User: The target is a CENP-V/GFA domain-containing protein from Simiduia.

Target sequence: MHKSEERTLNRKAECCCGQLSVEVYGEPYLHSICHCSDCKKRTGSAFGISSYFKKDAVIAQSGKTDQYSFYHKEKNHEQIRHFCSSCGTTLYWYVSSFPDLVGIAGGCFIEDSLGEPTYSISHGGKLPWVRISEDIETNA

Starting nanobody: EVQLVESGGGLVQAGGSLRLFCAASGFTLSDFVVAWLRQAPGKRREWVALIIGPDYIEYADSVKDRFTISRDNAKNTVSLQMNSLKPEDTAIYFCARWENAVDRLWGQGTQVTVSS

Folding the sequences together gives this model.
């Protein structure tokens, strides 16, 4: 496979119905697969994909959100999730441990505009039938 | 100039302990994700522990409860306390600062050898 051209510098994530969206510039600061129970429950899936961007990389946000705030016992931080008030998709969140970052649901980026996550965490919750690419687990 | 320098590696008996240090110059460590990674002979490099901001810490499952990452802001260092060491922990240990998801700043590495 030939080295691909840089994709667009602008990346857009949206909820299932499209009314909630966020647009960012550049690469995520952190990009991970998380197997913790809260991420599995947030997504209704085998894991969550967390992509954190610097807040100053956000170039647009639109749509109506509702919020869910909680203390994450395993991560030892407060988290505020923003989910679409119409379709329920949790699109972005803020955590007290990363005050300058916004977390964005990696699976919600349109046209697969992000690259691979660079690490995989909380494997105590990883389902045994899920296989994570060797590059992700070893190339942090 | 921006550098990371690891130290504290050496030879230790199985069941023993070592403390590794990562010293930063030219930047403030607490502003970045800092990670410890290791590479054993013939294996790919793997992440071991990371620290982000004041309180966010993650460990690889293979070292959880045995290794402790911590930061000393006054000395601008990150350390890795390694207890209950096993021969499988033998590797070159690297300290890395994450610029973003794709770019890293690496140290030179420090050898840890755990004898049976």
């Amino acid at each position: 496979m030939h080295k691909s051209e840089e994709r667009t510098l602008n990346r857009k994530a949206e909820c299932c119905c499209g009314q909630l969206s966020v647009e960012v510039y550049g690469e995520p600061y952190l990009h991970s697969i998380c197997h913790c129970s809260d991420c599995k429950k947030r997504t209704g899936s085998a894991f969550g994909i967390s992509s954190y961007f610097k807040k100053d990389a956000v170039i647009a946000q639109s749509g109506k959100t509702d919020q869910y705030s909680f203390y994450h016992k395993e991560k030892n931080h407060e988290q505020i999730r923003h989910f679409c008030s119409s379709c329920g998709t949790t699109l972005y969140w803020y955590v007290s441990s990363f005050p300058d970052l916004v977390g964005i649901a990696g699976g919600c980026f349109i046209e697969d505009s992000l690259g691979e996550p660079t690490y995989s965490i909380s494997h105590g919750g990883k389902l045994p039938w899920v296989r994570i690419s060797e590059d992700i687990e070893t190339n942090a | 100039e921006v550098q990371l320098v690891e130290s504290g590696g050496g030879l230790v008996q199985a069941g023993g302990s070592l403390r590794l240090f990562c010293a930063a110059s030219g930047f403030t460590l607490s502003d970045f994700v800092v990670a410890w990674l290791r590479q054993a002979p013939g294996k790919r490099r793997e992440w071991v522990a990371l620290i982000i901001g004041p309180d966010y810490i993650e460990y690889a499952d293979s070292v959880k409860d045995r290794f402790t990452i911590s930061r000393d802001n006054a000395k601008n260092t990150v350390s890795l306390q390694m207890n209950s060491l096993k021969p499988e922990d033998t590797a070159i240990y690297f300290c890395a600062r994450w610029e973003n998801a794709v770019d890293r700043l690496w140290g030179q590495g420090t050898q840890v050898t755990v004898s049976s």

The structures and binding outcomes here are predictions, with no measurements behind them.

I can only afford swaps that improve binding. Does F32W+R104Y, numbered sequentially along the chain, qualify?

Model: It doesn't; predicted binding goes down. In the starting design, our template, CDR1's F32 grazes target Y29, while CDR3's R104 rests against target A140 and hydrogen-bonds to its backbone. The variant cannot be placed reliably, and neither swap can be blamed alone.

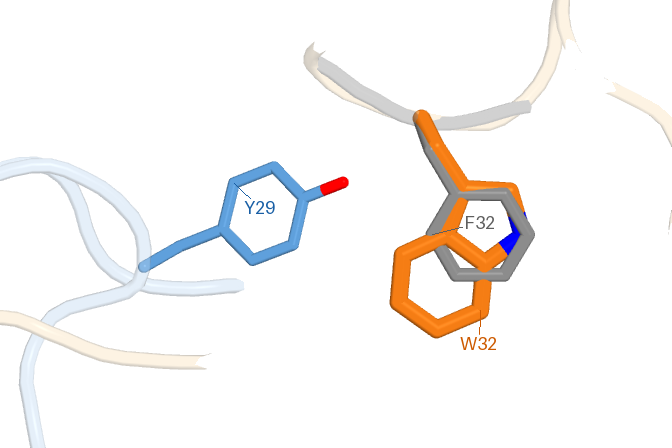
F32W overlaid on the template's pose near target Y29, with the old side chain gray, the new one orange and the target blue. These views use one predicted model apiece and draw its polar contacts as dashes; some don't hold up in repeat predictions, and the text doesn't count them.

User: Would W98E help or hurt the interaction?

Model: Neither, really, in the prediction, so the template stays. CDR3's W98 touches target L30, Y119 and A140. Glutamate keeps only Y119 but hydrogen-bonds to it, and binder R45 gains a salt bridge to target E137. These polar gains may offset the lost ring.

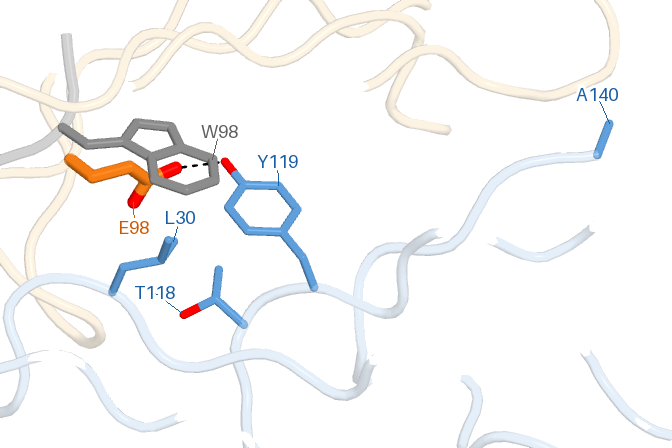
W98E beside target L30, T118, Y119 and A140.

User: Which binds more tightly, E99D+A101F or the template?

Model: The template, by a wide predicted margin. In CDR3, E99 skims target Y29, and A101 sits against target P28 with a hydrogen bond between their backbones. Phenylalanine might crowd that close approach, but the variant has no dependable pose, and E99D could contribute.

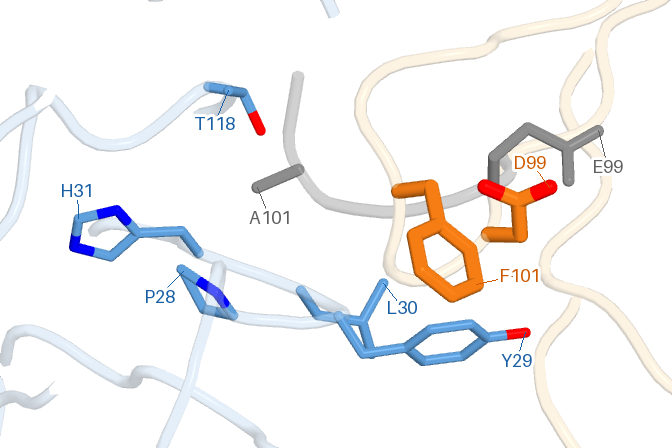
E99D+A101F overlaid on the template's pose near target P28, Y29 and L30.

User: Should I expect F32W+Y56R to boost binding?

Model: No, expect a decline. Binder F32 only brushes target Y29, but CDR2's Y56 lies against target K75 and F98. Arginine there could repel the lysine, though the pose is uncertain and this trial doesn't separate the swaps.

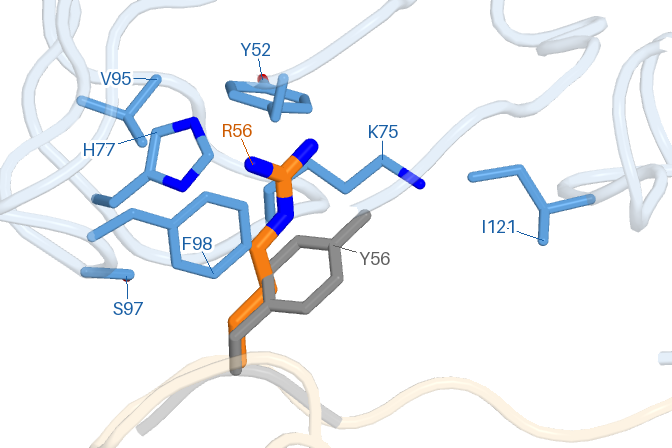
Y56R overlaid on the template's pose near target K75, H77 and F98.

User: Does V33I+P54V leave binding better or worse?

Model: Neither; predicted binding is about equal, so the template stands. CDR1's I33 keeps valine's contacts with target Y29 and L30 and adds a backbone hydrogen bond to Y29. CDR2's position 54, previously without steady contact, now grazes target S97. Meanwhile, binder D61 loses its hydrogen bond to target G124.

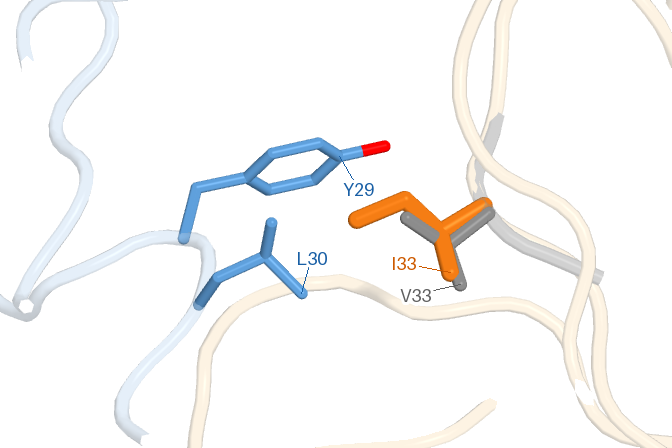
V33I beside target Y29 and L30.

User: Does F32H+E58N earn a place in my budget?

Model: It doesn't; computed binding falls. Binder F32 has little contact to lose, whereas CDR2's E58 forms a salt bridge with target K75 that neutral asparagine cannot. That is a possible cause, but there are two swaps and no reliable pose.

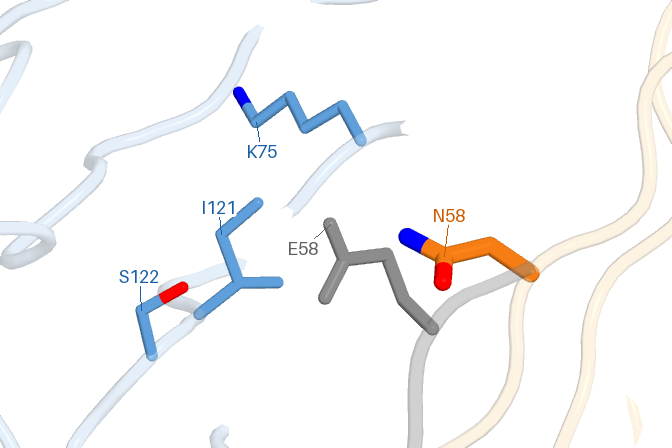
E58N beside target K75, I121 and S122.

User: Would W98F+R104D help or hurt?

Model: Hurt, and badly, by the prediction. One swap shrinks the ring lying against target L30, Y119 and A140, and the other reverses a charge beside A140. Either could weaken CDR3's hold, but the new contacts are unresolved.

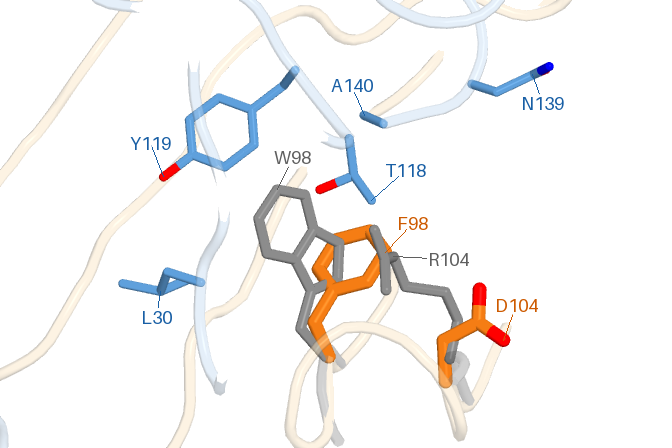
W98F+R104D overlaid on the template's pose near target L30, Y119 and A140.

User: Compare I57L with the template: which binds more tightly?

Model: Neither; they are predicted to be equivalent, and I57 stays. This CDR2 position makes no lasting target contact with either side chain. Binder R44 loses touch with target T138, at no evident cost.

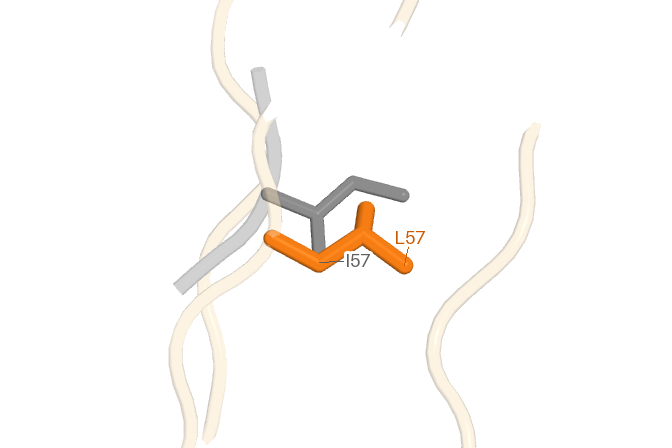
I57L, with no target residue close enough to draw.

User: Is R104M likely to boost binding?

Model: No, expect a steep decline. Methionine keeps a long side chain but lacks arginine's charge and cannot donate its hydrogen bond to target A140. No trustworthy pose emerges, but this lone swap suggests that arginine's polar tip matters.

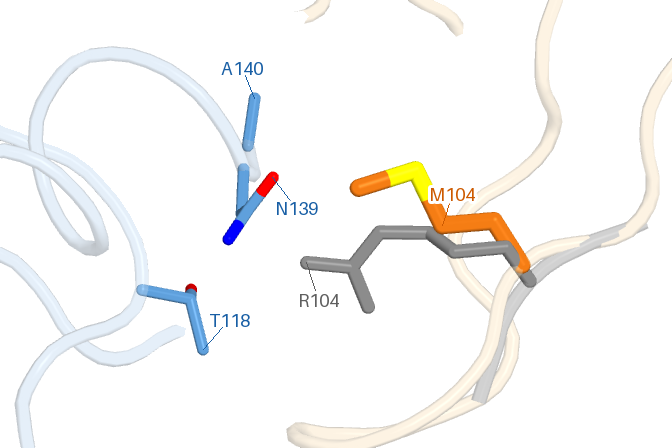
R104M overlaid on the template's pose near target T118, N139 and A140.

User: Tell me whether I52L+R104Q binds better or worse than the template.

Model: Far worse, as modelled, with no credible pose. CDR2's I52 fits against target L30 and F98, and leucine branches differently. Glutamine at binder 104 can donate hydrogen bonds but is shorter than arginine and neutral. Reach or charge may matter there, though I52L could share the blame.

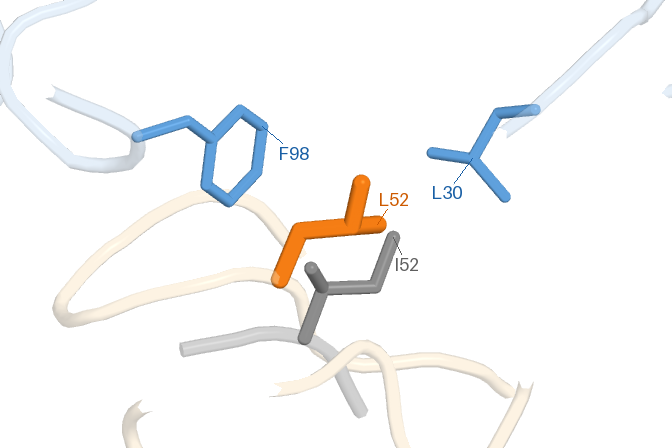
I52L beside target L30 and F98.

User: Does Y56L qualify as an improvement?

Model: It doesn't; predicted binding is flat, so Y56 stays. Leucine still contacts target K75 and F98, suggesting that a nonpolar side chain can stand in for the ring. Added contacts elsewhere, including binder A101 with target L30, bring no net benefit.

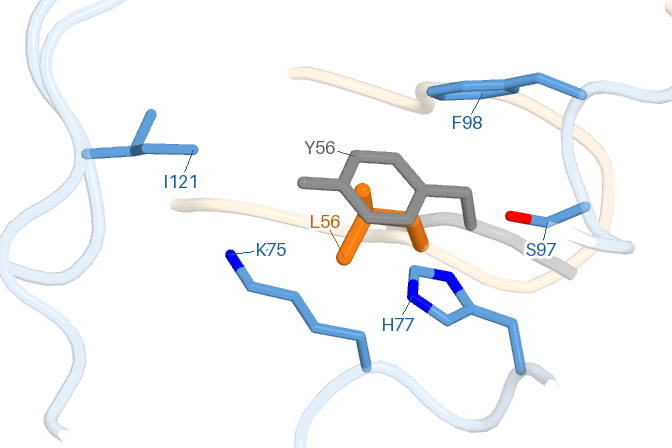
Y56L beside target K75, H77, S97 and F98.

User: Would F32Q+E99R help or hurt?

Model: Help, according to the prediction, and it becomes the template. Both positions only graze target Y29 before and after, so their contacts don't explain the gain. The pose shifts: framework L37 moves from target A140 to E137, while binder R44 leaves target D135 and T138 and hydrogen-bonds to the backbone of I132 and S133.

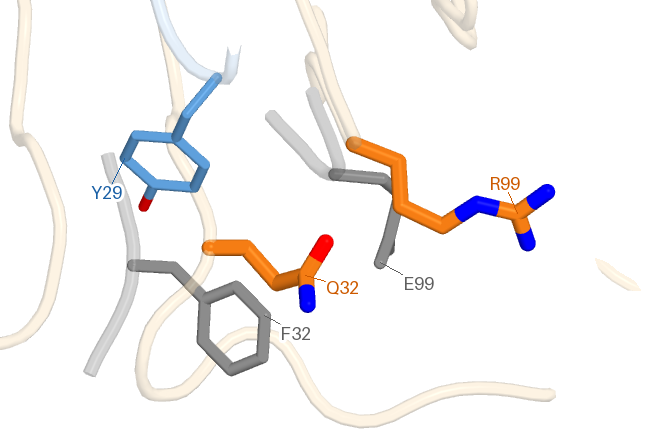
F32Q+E99R beside target Y29.

User: Which binds more tightly, V33L+W98E or this template?

Model: The variant is predicted to, and both swaps carry forward. Binder V33 contacts target Y29 and L30; leucine keeps L30, reaches Y119 and hydrogen-bonds to Y29 through its backbone. Binder E98 gives up tryptophan's contact with target T118 but stays against Y119, adding a hydrogen bond. The pair may cooperate around that tyrosine. W98E alone is neutral on the starting template, but neither swap is isolated on this one.

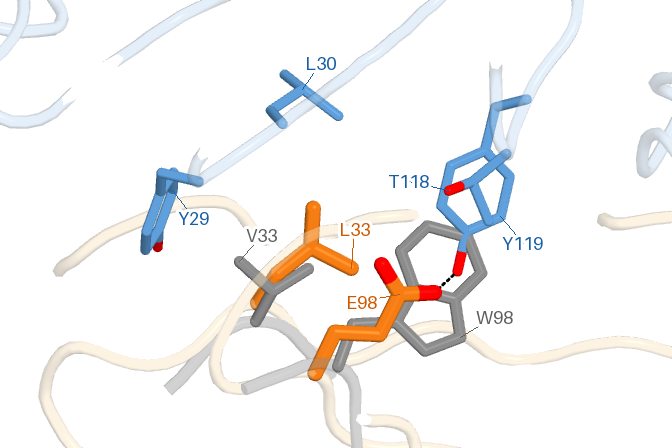
V33L+W98E beside target Y29, L30, T118 and Y119.

User: Should I expect a boost from L33V+R99I?

Model: No, expect a large drop. The shorter valine no longer reaches target Y119, and binder positions 31 and 33 lose their backbone hydrogen bonds to target Y29. Binder 99 skims Y29 either way. The contacts point toward the loss of leucine, without clearing R99I.

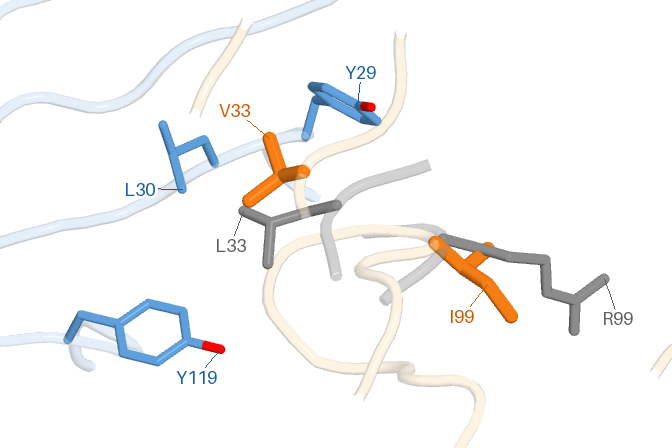
L33V+R99I beside target Y29, L30 and Y119.

User: Does Y56K leave binding better or worse?

Model: Much worse, in the prediction. Binder Y56 rests on target S97 and F98 in this template, and the lysine variant has no reliable placement. Given the earlier tolerance of leucine, the likely trouble is a positive charge beside nonpolar F98 and near target K75.

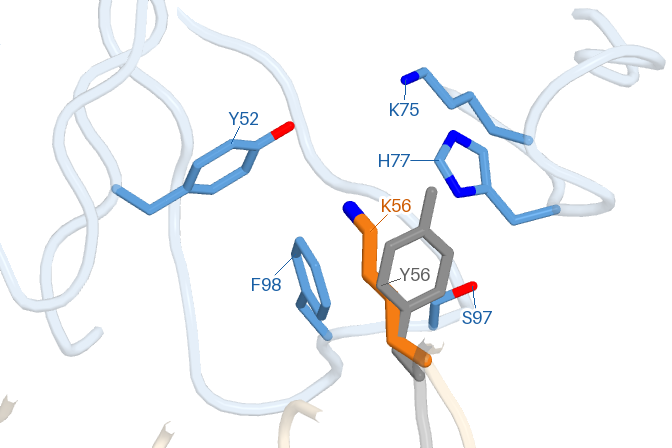
Y56K overlaid on the template's pose near target K75, S97 and F98.

User: Is D31L+Y56Q worth my budget?

Model: It isn't; modelled binding goes down. CDR1's position 31 loses its backbone hydrogen bond to target Y29, as do binder L33 and G53, although I52 gains one. Binder Q56 keeps tyrosine's contact with target F98 and hydrogen-bonds to S97. Disruption around Y29 may outweigh those gains, but either swap could be responsible.

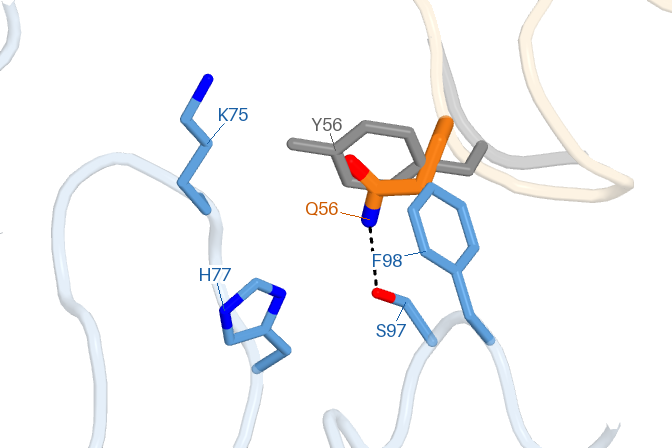
Y56Q beside target K75, H77, S97 and F98.

User: Would I57A help or hurt?

Model: It is predicted to help, and becomes the template. Neither side chain holds a target contact, so the effect is presumably indirect. Framework E46 gains contact with target N139 and a hydrogen bond to A140's backbone, while binder R44 and W47 lose hydrogen bonds. These trades don't clearly explain the gain.

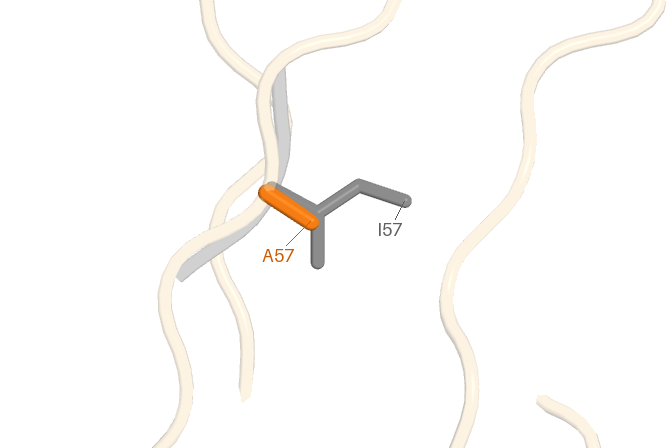
I57A, with no target residue close enough to draw.

User: Which design is best overall, and what does this target want?

Model: F32Q+V33L+I57A+W98E+E99R is best, with a confidently modelled interface and far better predicted binding than the start.

Final sequence: EVQLVESGGGLVQAGGSLRLFCAASGFTLSDQLVAWLRQAPGKRREWVALIIGPDYAEYADSVKDRFTISRDNAKNTVSLQMNSLKPEDTAIYFCARERNAVDRLWGQGTQVTVSS

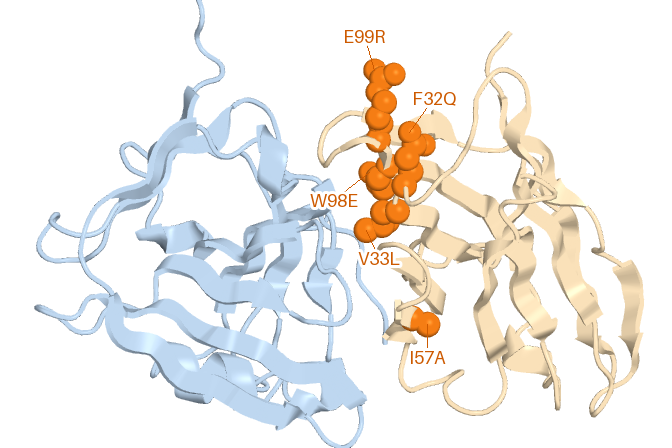
The final complex, with the target pale blue, the binder pale orange and the changed side chains as orange spheres.

The predictions favor covering target Y29, L30 and Y119 with nonpolar side chains supported by hydrogen bonds. On the binder, that means leucine at 33 paired with glutamate at 98, alongside L50 and I52, with the backbones of 31, 33 and 53 bonding to target Y29.

They also favor tyrosine or leucine at binder 56, against target F98, and arginine at 104, which in the final design joins framework R45 in salt bridges to target E137. Framework W47 contacts target Y119, I121 and E137 through N139, though no trial varies it. The binder's Q32 and R99 pair and small A57 appear to help indirectly.

The predictions argue against positive charge at binder 56 and against replacing R104. More tentatively, since the evidence comes from paired swaps, they disfavor bulk at binder 101, beside target P28, and removing the acid at binder 58 that pairs with target K75.